Side-chain substitutions in an antibody Fv against a STAS/SEC14 domain-containing protein

The target was a STAS/SEC14 domain-containing protein: MITHKILTDEAVVVVIPNGPLTETDFVQLTADVDAWLATHQSLNGLLIYTKTFPGWEDFDGLLEHIKFVKDHHQKIGKVALVSDSKLATIAPRLAKHFIEAQIKTFGYDHYGSALAWLDS

The starting Fv, numbered sequentially along each chain, was: VH: EVKLVESGGGLVQPGGSLSLSCAASGFDSDDDDMTWVRQPPGKALEWLALINTMDDDGTTEYSASVKGRFTISRDNSQSILYLQMNALRAEDSATYYCTRGKYFHRYPAYWGQGTTLTVSS VL: DIQMTQSPASLSVSVGETVTITCRATKNIDGDLAWYQQKQGRSPQLLVYAVRRRKDGVPSRFSGSGSGTQFSLRINSLQSEDFGNYYCQHGYDLIRTFGGGTKLEIK

Predicted structure:
């Protein structure tokens, strides 16, 4: 299960994975991102916000969809991972899905630093 | 329309206790951090406490000046924020503000009007 | 706790002047800094967050800059409604300390 929001002023998608991604969660996220891209032409970045990483099971499915949106519209330049989870086990797998994006990790308490980095 | 309204301020003797509340309305989610901030008359803003509304148990943190004496909490609907204040001192006299972030911003984007606490013998 | 040192403590200036308020952190806070304005008798209002992002409705004469431990708020072409108190705040840790404030007065 995931929660997501598009920060309209920042043009940033915030994704909060609360557990394994379901088909419904995936469809809803896709529809909202596609609607944004239809009217705004770009998305400045993706922010993945989770205190503890929920595991890789359906998370790769979510990331694969975001990559599809990026490949179709070429508009995600930065991905911020904001989490207390081990960076060494997460960052390489993010890089696998976001080959052309800059990827940076931040501690869970450093959300504001991540947002400032996405703005730079 | 987004609104925060504090209440419960008043006059209390040193060593006494008081509970403040903050009613939140017009927000479209409960994912934002909520905080208490105080300002003694003519003095600077002082951050006091936070509660993160995204966790089931709610992560809390306190400034050193109030830790052990004050307790931040929320109701089950997450539309009312509380500050329980115990062992009150003269230096706790201030206007107390309830604040809330916006869309996972941790900065107070929204402020209430404040409620005034006076600790006096 | 991270302490925020704000300077100057007060400033007396004329309408039309450009002012700069600075804020220094006791440790690296990356870009996790916000600025607030408080007019007399009013609640504080967010001006700038994430160093340089203006809250919706804040005039472009307000600009924030800095990184790491050193930050500034610049007010170009000061207007009469800009007088009041200004505060910085970091959000780097769970404890989110404010600076001591800067009082901006009309000369």
């Amino acid at each position: 299960m995931i929660t997501h929001k598009i920060l309209t002023d920042e043009a940033v998608v915030v994704v909060i994975p609360n557990g394994p991604l379901t088909e419904t969660d995936f469809v809803q996220l896709t529809a909202d991102v596609d609607a944004w891209l239809a009217t705004h032409q770009s998305l400045n970045g993706l922010l993945i916000y989770t205190k503890t990483f929920p595991g890789w099971e359906d998370f790769d499915g979510l990331l694969e969809h975001i990559k599809f949106v990026k490949d179709h519209h070429q508009k995600i330049g930065k991905v911020a991972l904001v989490s207390d989870s081990k960076l060494a086990t997460i960052a390489p797998r993010l890089a696998k899905h976001f080959i052309e994006a800059q990827i940076k990790t931040f501690g869970y308490d450093h959300y504001g630093s991540a947002l400032a980095w996405l703005d730079s | 329309e987004v609104k925060l309204v504090e209440s419960g301020g008043g006059l209390v003797q040193p060593g006494g206790s008081l509970s403040l509340s903050c009613a939140a309305s017009g927000f479209d989610s409960d994912d934002d951090d909520m905080t208490w901030v105080r300002q003694p008359p003519g003095k600077a803003l002082e951050w006091l406490a936070l509660i993160n509304t995204m966790d089931d148990d709610g992560t809390t943190e306190y400034s050193a000046s109030v830790k052990g004496r004050f307790t931040i909490s929320r109701d089950n609907s997450q539309s009312i924020l509380y500050l329980q204040m115990n062992a009150l001192r003269a230096e706790d006299s201030a206007t107390y503000y309830c604040t809330r972030g916006k869309y996972f911003h941790r900065y107070p984007a929204y402020w209430g009007q404040g409620t005034t606490l006076t600790v006096s013998s | 706790d991270i302490q925020m040192t704000q300077s100057p403590a007060s400033l007396s200036v004329s309408v039309g002047e450009t002012v700069t308020i600075t804020c220094r952190a006791t440790k690296n806070i990356d870009g996790d800094l916000a600025w607030y304005q408080q007019k007399q008798g009013r609640s504080p209002q967010l001006l700038v967050y994430a160093v340089r992002r203006r809250k919706d409705g804040v005039p472009s004469r307000f600009s924030g800059s800095g990184s790491g431990t050193q930050f500034s708020l610049r007010i170009n072409s000061l207007q009469s409604e800009d007088f009041g108190n200004y505060y910085c705040q970091h959000g780097y840790d769970l404890i989110r300390t404010f600076g001591g404030g800067t009082k901006l007065e009309i000369k």

All structures and binding changes were predictions from a computational model, not measurements.

The first candidate, VL G31A in CDR-L1, ranked lower than the starting design and was dropped. The glycine had only grazed target G112, S113 and A116, and with alanine the model found no reliable placement for the Fv. There may have been too little room for even a methyl group.

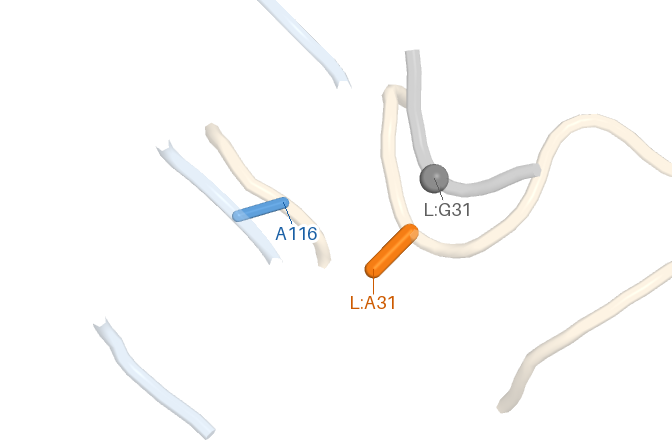
VL G31A beside target A116, with the old side chain in gray, the new one in orange and the target in blue. Each close-up shows one of several predicted models, with close polar atoms joined by dashes; only those that persist from model to model count as bonds in the text.

VL Y92S, in CDR-L3, brought a predicted loss. The tyrosine had rested against target H110 while its backbone hydrogen-bonded to the same residue. With serine the pose became uncertain, suggesting that the large ring helped seat this loop. The starting design remained the current lead.

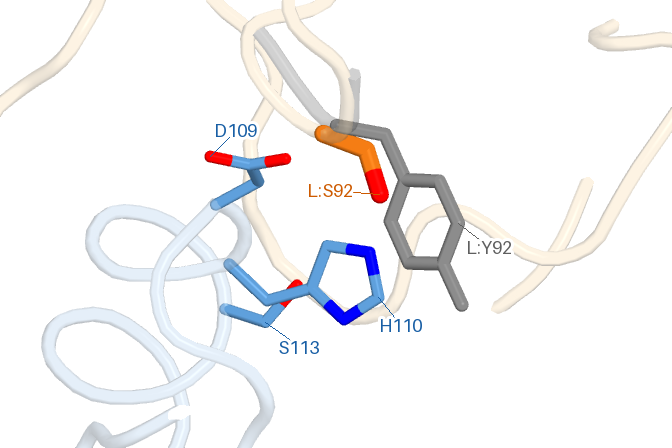
VL Y92S laid onto the earlier design's pose, near target D109, H110 and S113.

With VL L94F, further along CDR-L3, predicted affinity rose, and this candidate became the current lead. Leucine had packed against target D109, whereas phenylalanine also reached Y108, plausibly because a broad ring suited that aromatic neighbour. Elsewhere, VH N52 gained a hydrogen bond to target Y49, and VH M54 and VH R106 met Y111. VH F104 lost its packing on those tyrosines, and VL Y92 its backbone bond to target H110.

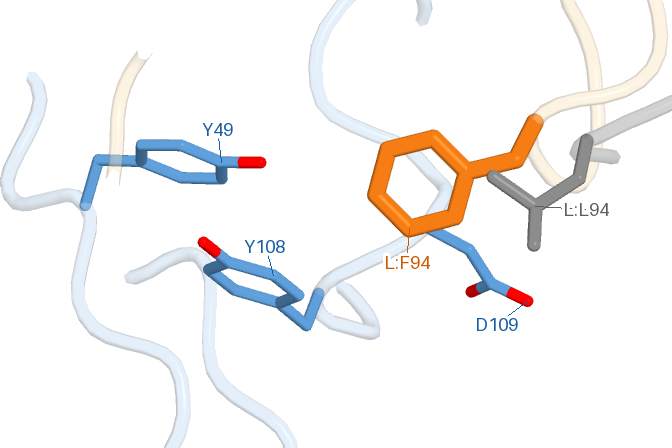
VL L94F with target Y49, Y108 and D109.

VH R106F, in CDR-H3, left predicted affinity about level and was not kept. Arginine had hydrogen-bonded to target Y49 and lain against Y111; phenylalanine packed against both. VH M54 lost contact with target Y111, while VL Y49 and VL A50 picked up L115. Added nonpolar contact may have offset the missing hydrogen bond.

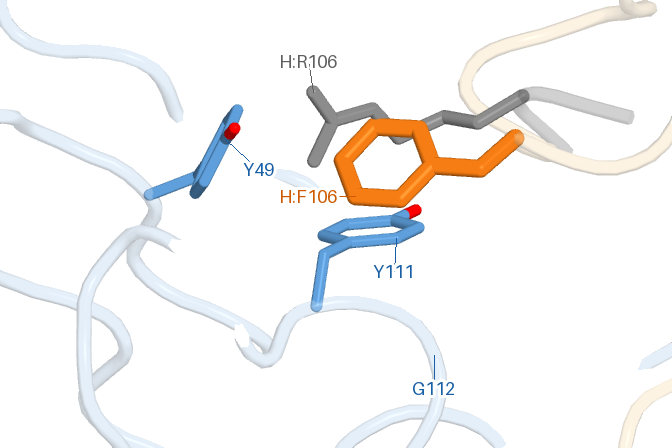
VH R106F with target Y49, Y111 and G112.

The candidate carrying VL D32T in CDR-L1 ranked higher and became the current lead. Both residues packed against target G112, so the direct contact did not explain the gain, although a neutral side chain may have been cheaper to bury than a carboxylate. VL Y92 recovered its backbone bond to target H110, and VL D56 no longer sat close to the like-charged target D9. Hydrogen bonds from VL R52 and VL D93 to the target backbone were lost.

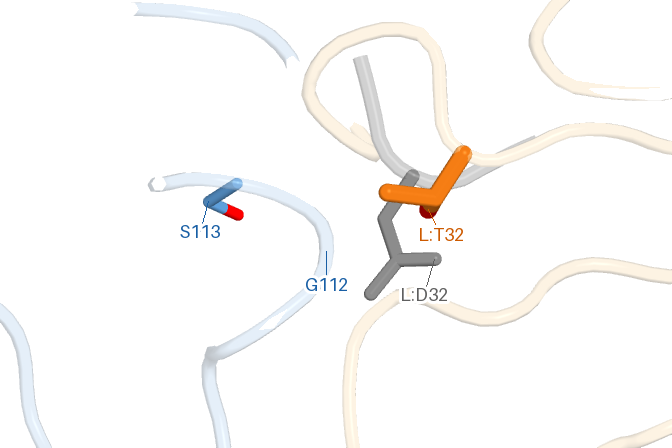
VL D32T beside target G112 and S113.

VH D31E in CDR-H1 and VH T59F in CDR-H2 together produced a large predicted loss and were discarded. The aspartate had scarcely reached target T3, while the threonine had hydrogen-bonded to K51. The altered Fv could not be placed with confidence. Replacing a lysine's polar partner with a bulky ring was a plausible cause, but neither substitution was tested alone.

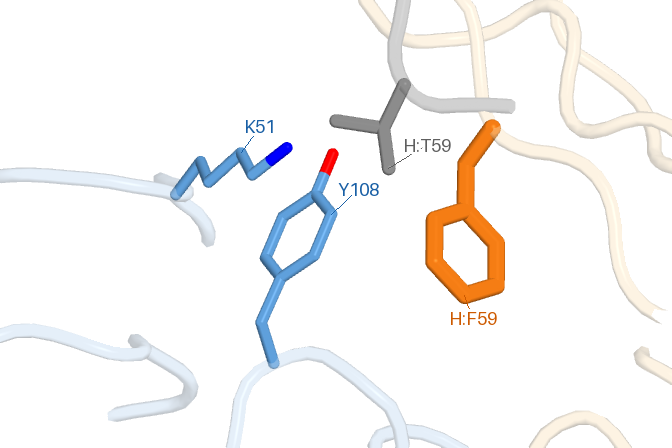
VH T59F near target K51 and Y108.

Predicted affinity fell sharply with VL Y92I, and the tyrosine stayed. Isoleucine lost both the packing and the backbone hydrogen bond to target H110, and merely brushed S113. Since neither small, polar serine nor branched, hydrophobic isoleucine could stand in, the flat ring of tyrosine probably mattered more than hydrophobicity alone.

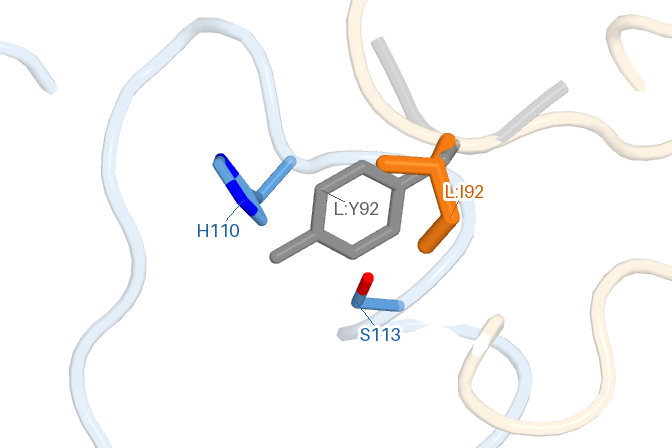
VL Y92I with target H110 and S113.

VL R53I, in CDR-L2, made the Fv far less likely to bind, by the model, and was rejected. Arginine had lain against target D9 and E10 and formed salt bridges with E10 and D119. Isoleucine yielded no dependable pose, presumably because it had neither the reach nor the positive charge to engage this acidic patch.

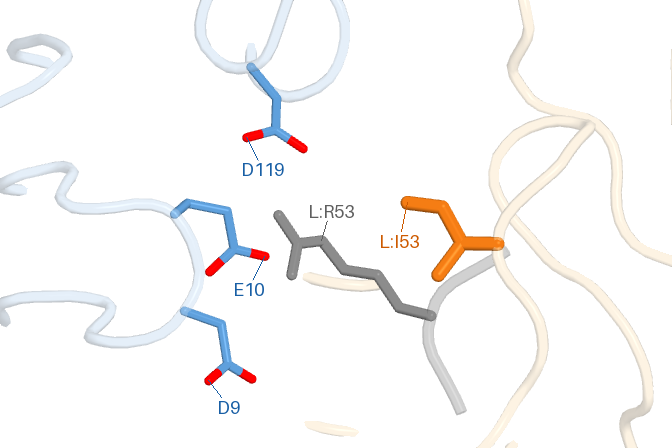
VL R53I with target D9, E10 and D119.

The next candidate combined VH D55M in CDR-H2 with VH Y103E in CDR-H3, gave a predicted gain and became the current lead. The aspartate had touched and hydrogen-bonded to target Y108. Methionine spread its flexible, nonpolar chain across target I16, Y49 and Y108, while VH D57 took up a hydrogen bond to Y108. Glutamate packed against target K5 as tyrosine had, adding a complementary charge. Either substitution, or both, could have supplied the gain.

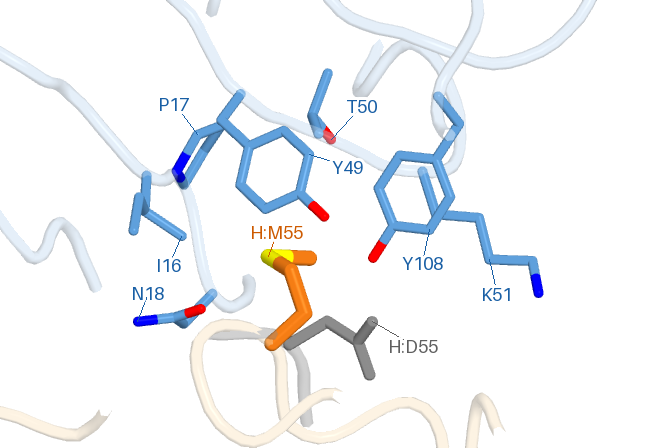
VH D55M among target residues including I16, Y49, K51 and Y108.

VH N52F, also in CDR-H2, ranked far lower and was not carried forward. Asparagine had hydrogen-bonded to target Y49 and Y108, whereas phenylalanine only pressed against them. The salt bridge from VH D30 to target K5 disappeared, as did the packing of VH M54 on Y111 and VH M55 on Y49. The ring seemed both to remove well-placed polar bonds and to displace its neighbours.

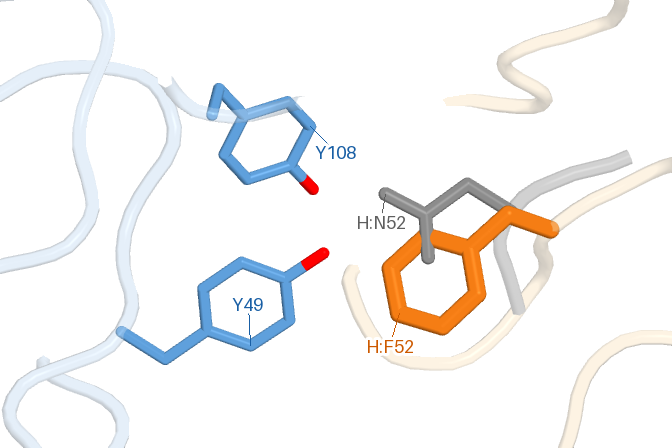
VH N52F with target Y49 and Y108.

Predicted affinity hardly moved with VH D57G in the same loop, so the current lead stood. Glycine gave up the hydrogen bond to target Y108 and made no lasting contact, but VH D56 bonded to that tyrosine instead, apparently compensating. VH M54 slipped off target Y49 and Y111, and VH M55 exchanged Y49 for T3.

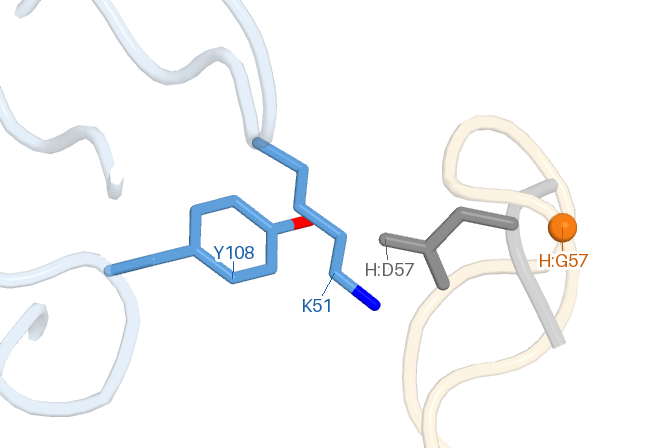
VH D57G near target K51 and Y108.

VH F104L, in CDR-H3, ranked about level with the current lead and was not adopted. Leucine kept the contacts with target K5 and V14 and the backbone hydrogen bond to Y111, trading I16 for L7. Although VH R106 lost its bond to target Y49, this largely nonpolar strand surface appeared to accept either hydrophobic shape.

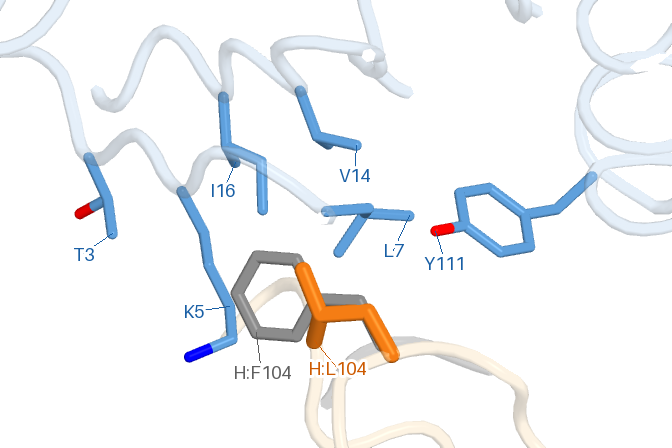
VH F104L among target residues including K5, L7, V14, I16 and Y111.

VL D30W, in CDR-L1, lowered predicted affinity and was set aside. Aspartate had sat against target S113 and hydrogen-bonded to it, while tryptophan barely reached it. VL Y92 gained contacts with that serine, and VL D93 lost its packing on target D109. Bulk seemed a poor replacement for a compact hydrogen-bond acceptor.

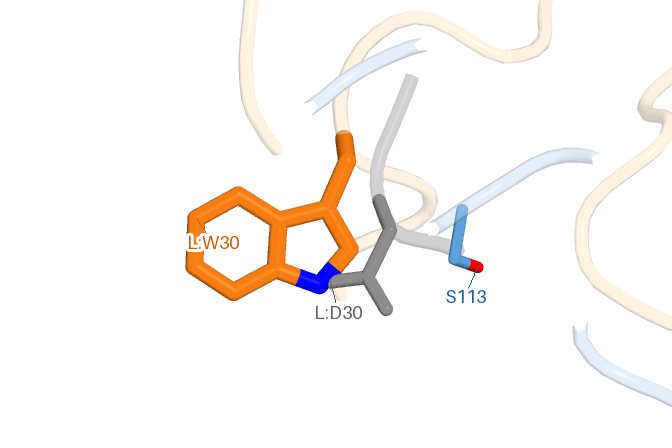
VL D30W beside target S113.

A candidate pairing VH D57L with VL F94Y was less likely to bind, by the model, and neither substitution was kept. Leucine lost the aspartate's hydrogen bond to target Y108, and the new tyrosine retained D109 but not Y108. VH N52 and VH M55 also let go of target Y108, and VL D93 of D109. Withdrawal from Y108 probably explained the loss, though it could not be assigned to either substitution.

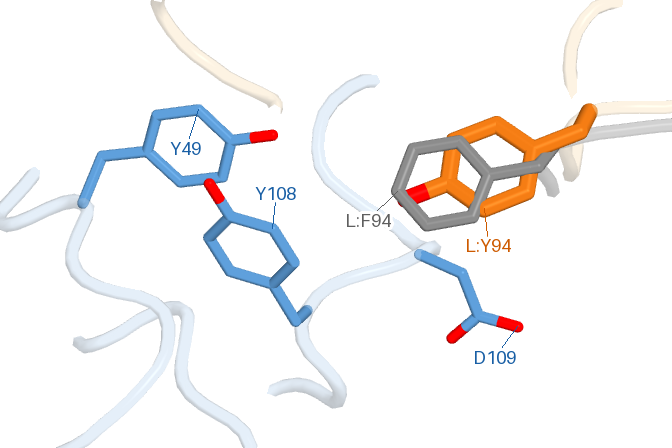
VL F94Y with target Y49, Y108 and D109.

VL G91D, in CDR-L3, made no appreciable difference to the ranking, and the glycine was retained. Both residues only skimmed target G112, although VL D93 lost contact with D109. The position appeared to contribute little directly.

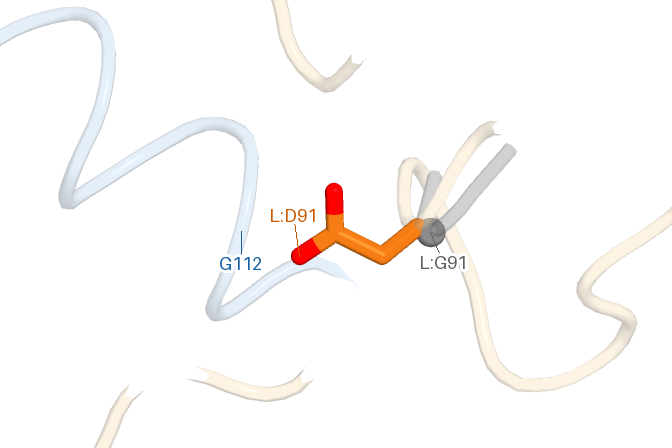
VL G91D near target G112.

With VL D30E, predicted affinity held roughly steady, leaving the current lead in place. Glutamate preserved the packing and hydrogen bond with target S113, and VH D57 gained packing on Y108. Set beside the tryptophan result, this suggested that the polar contact mattered more than the exact side-chain length.

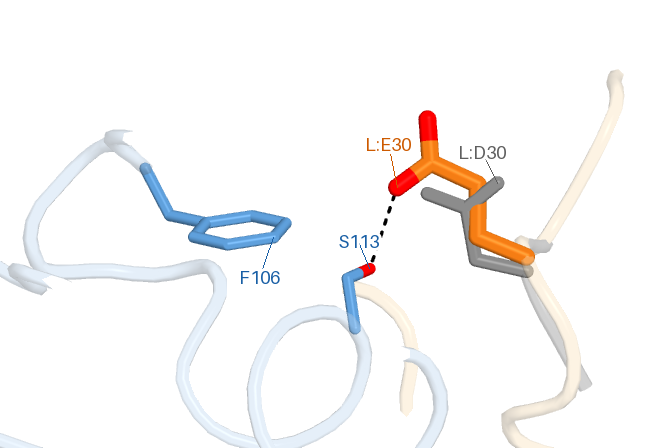
VL D30E with target F106 and S113.

The best design overall carried VH D55M, VH Y103E, VL D32T and VL L94F, and it ranked far higher than the start, with a confidently predicted interface: VH: EVKLVESGGGLVQPGGSLSLSCAASGFDSDDDDMTWVRQPPGKALEWLALINTMMDDGTTEYSASVKGRFTISRDNSQSILYLQMNALRAEDSATYYCTRGKEFHRYPAYWGQGTTLTVSS VL: DIQMTQSPASLSVSVGETVTITCRATKNIDGTLAWYQQKQGRSPQLLVYAVRRRKDGVPSRFSGSGSGTQFSLRINSLQSEDFGNYYCQHGYDFIRTFGGGTKLEIK

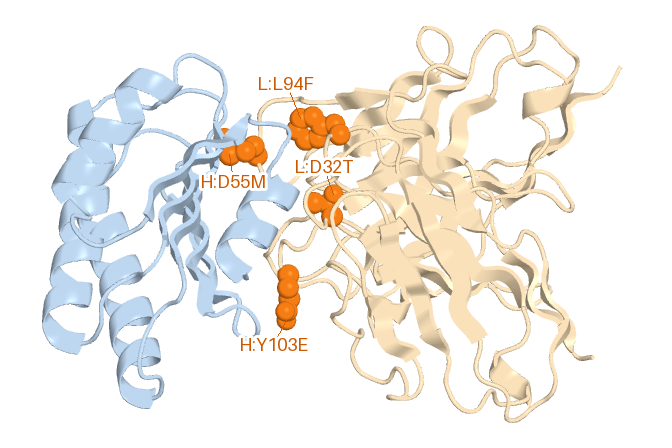
The final complex, with the target in pale blue, the Fv in pale orange and side chains that differ from the start as orange spheres.

The predictions favored a binder that surrounded target Y49, Y108 and Y111 with both nonpolar packing and hydrogen bonds. Phenylalanine at VL 94 and methionines at VH 54 and VH 55 supplied packing, while a small polar asparagine at VH 52 supplied bonds that phenylalanine could not replace. VH M55 was supported only together with VH E103, which joined VH D30 beside target K5. The model also favored arginine at VL 53 for the target's acidic D9, E10 and D119, tyrosine at VL 92 against H110, and, facing G112 and S113, a carboxylate at VL 30, glycine at VL 31 and threonine at VL 32.

There was latitude for leucine at VH 104, phenylalanine at VH 106, glycine at VH 57 and aspartate at VL 91. The predictions argued against hydrophobic replacements for the polar contacts at VH 52, VL 30, VL 53 and possibly VH 59, and against enlarging VL G31, removing the ring of VL Y92 or loosening the contacts around target Y108.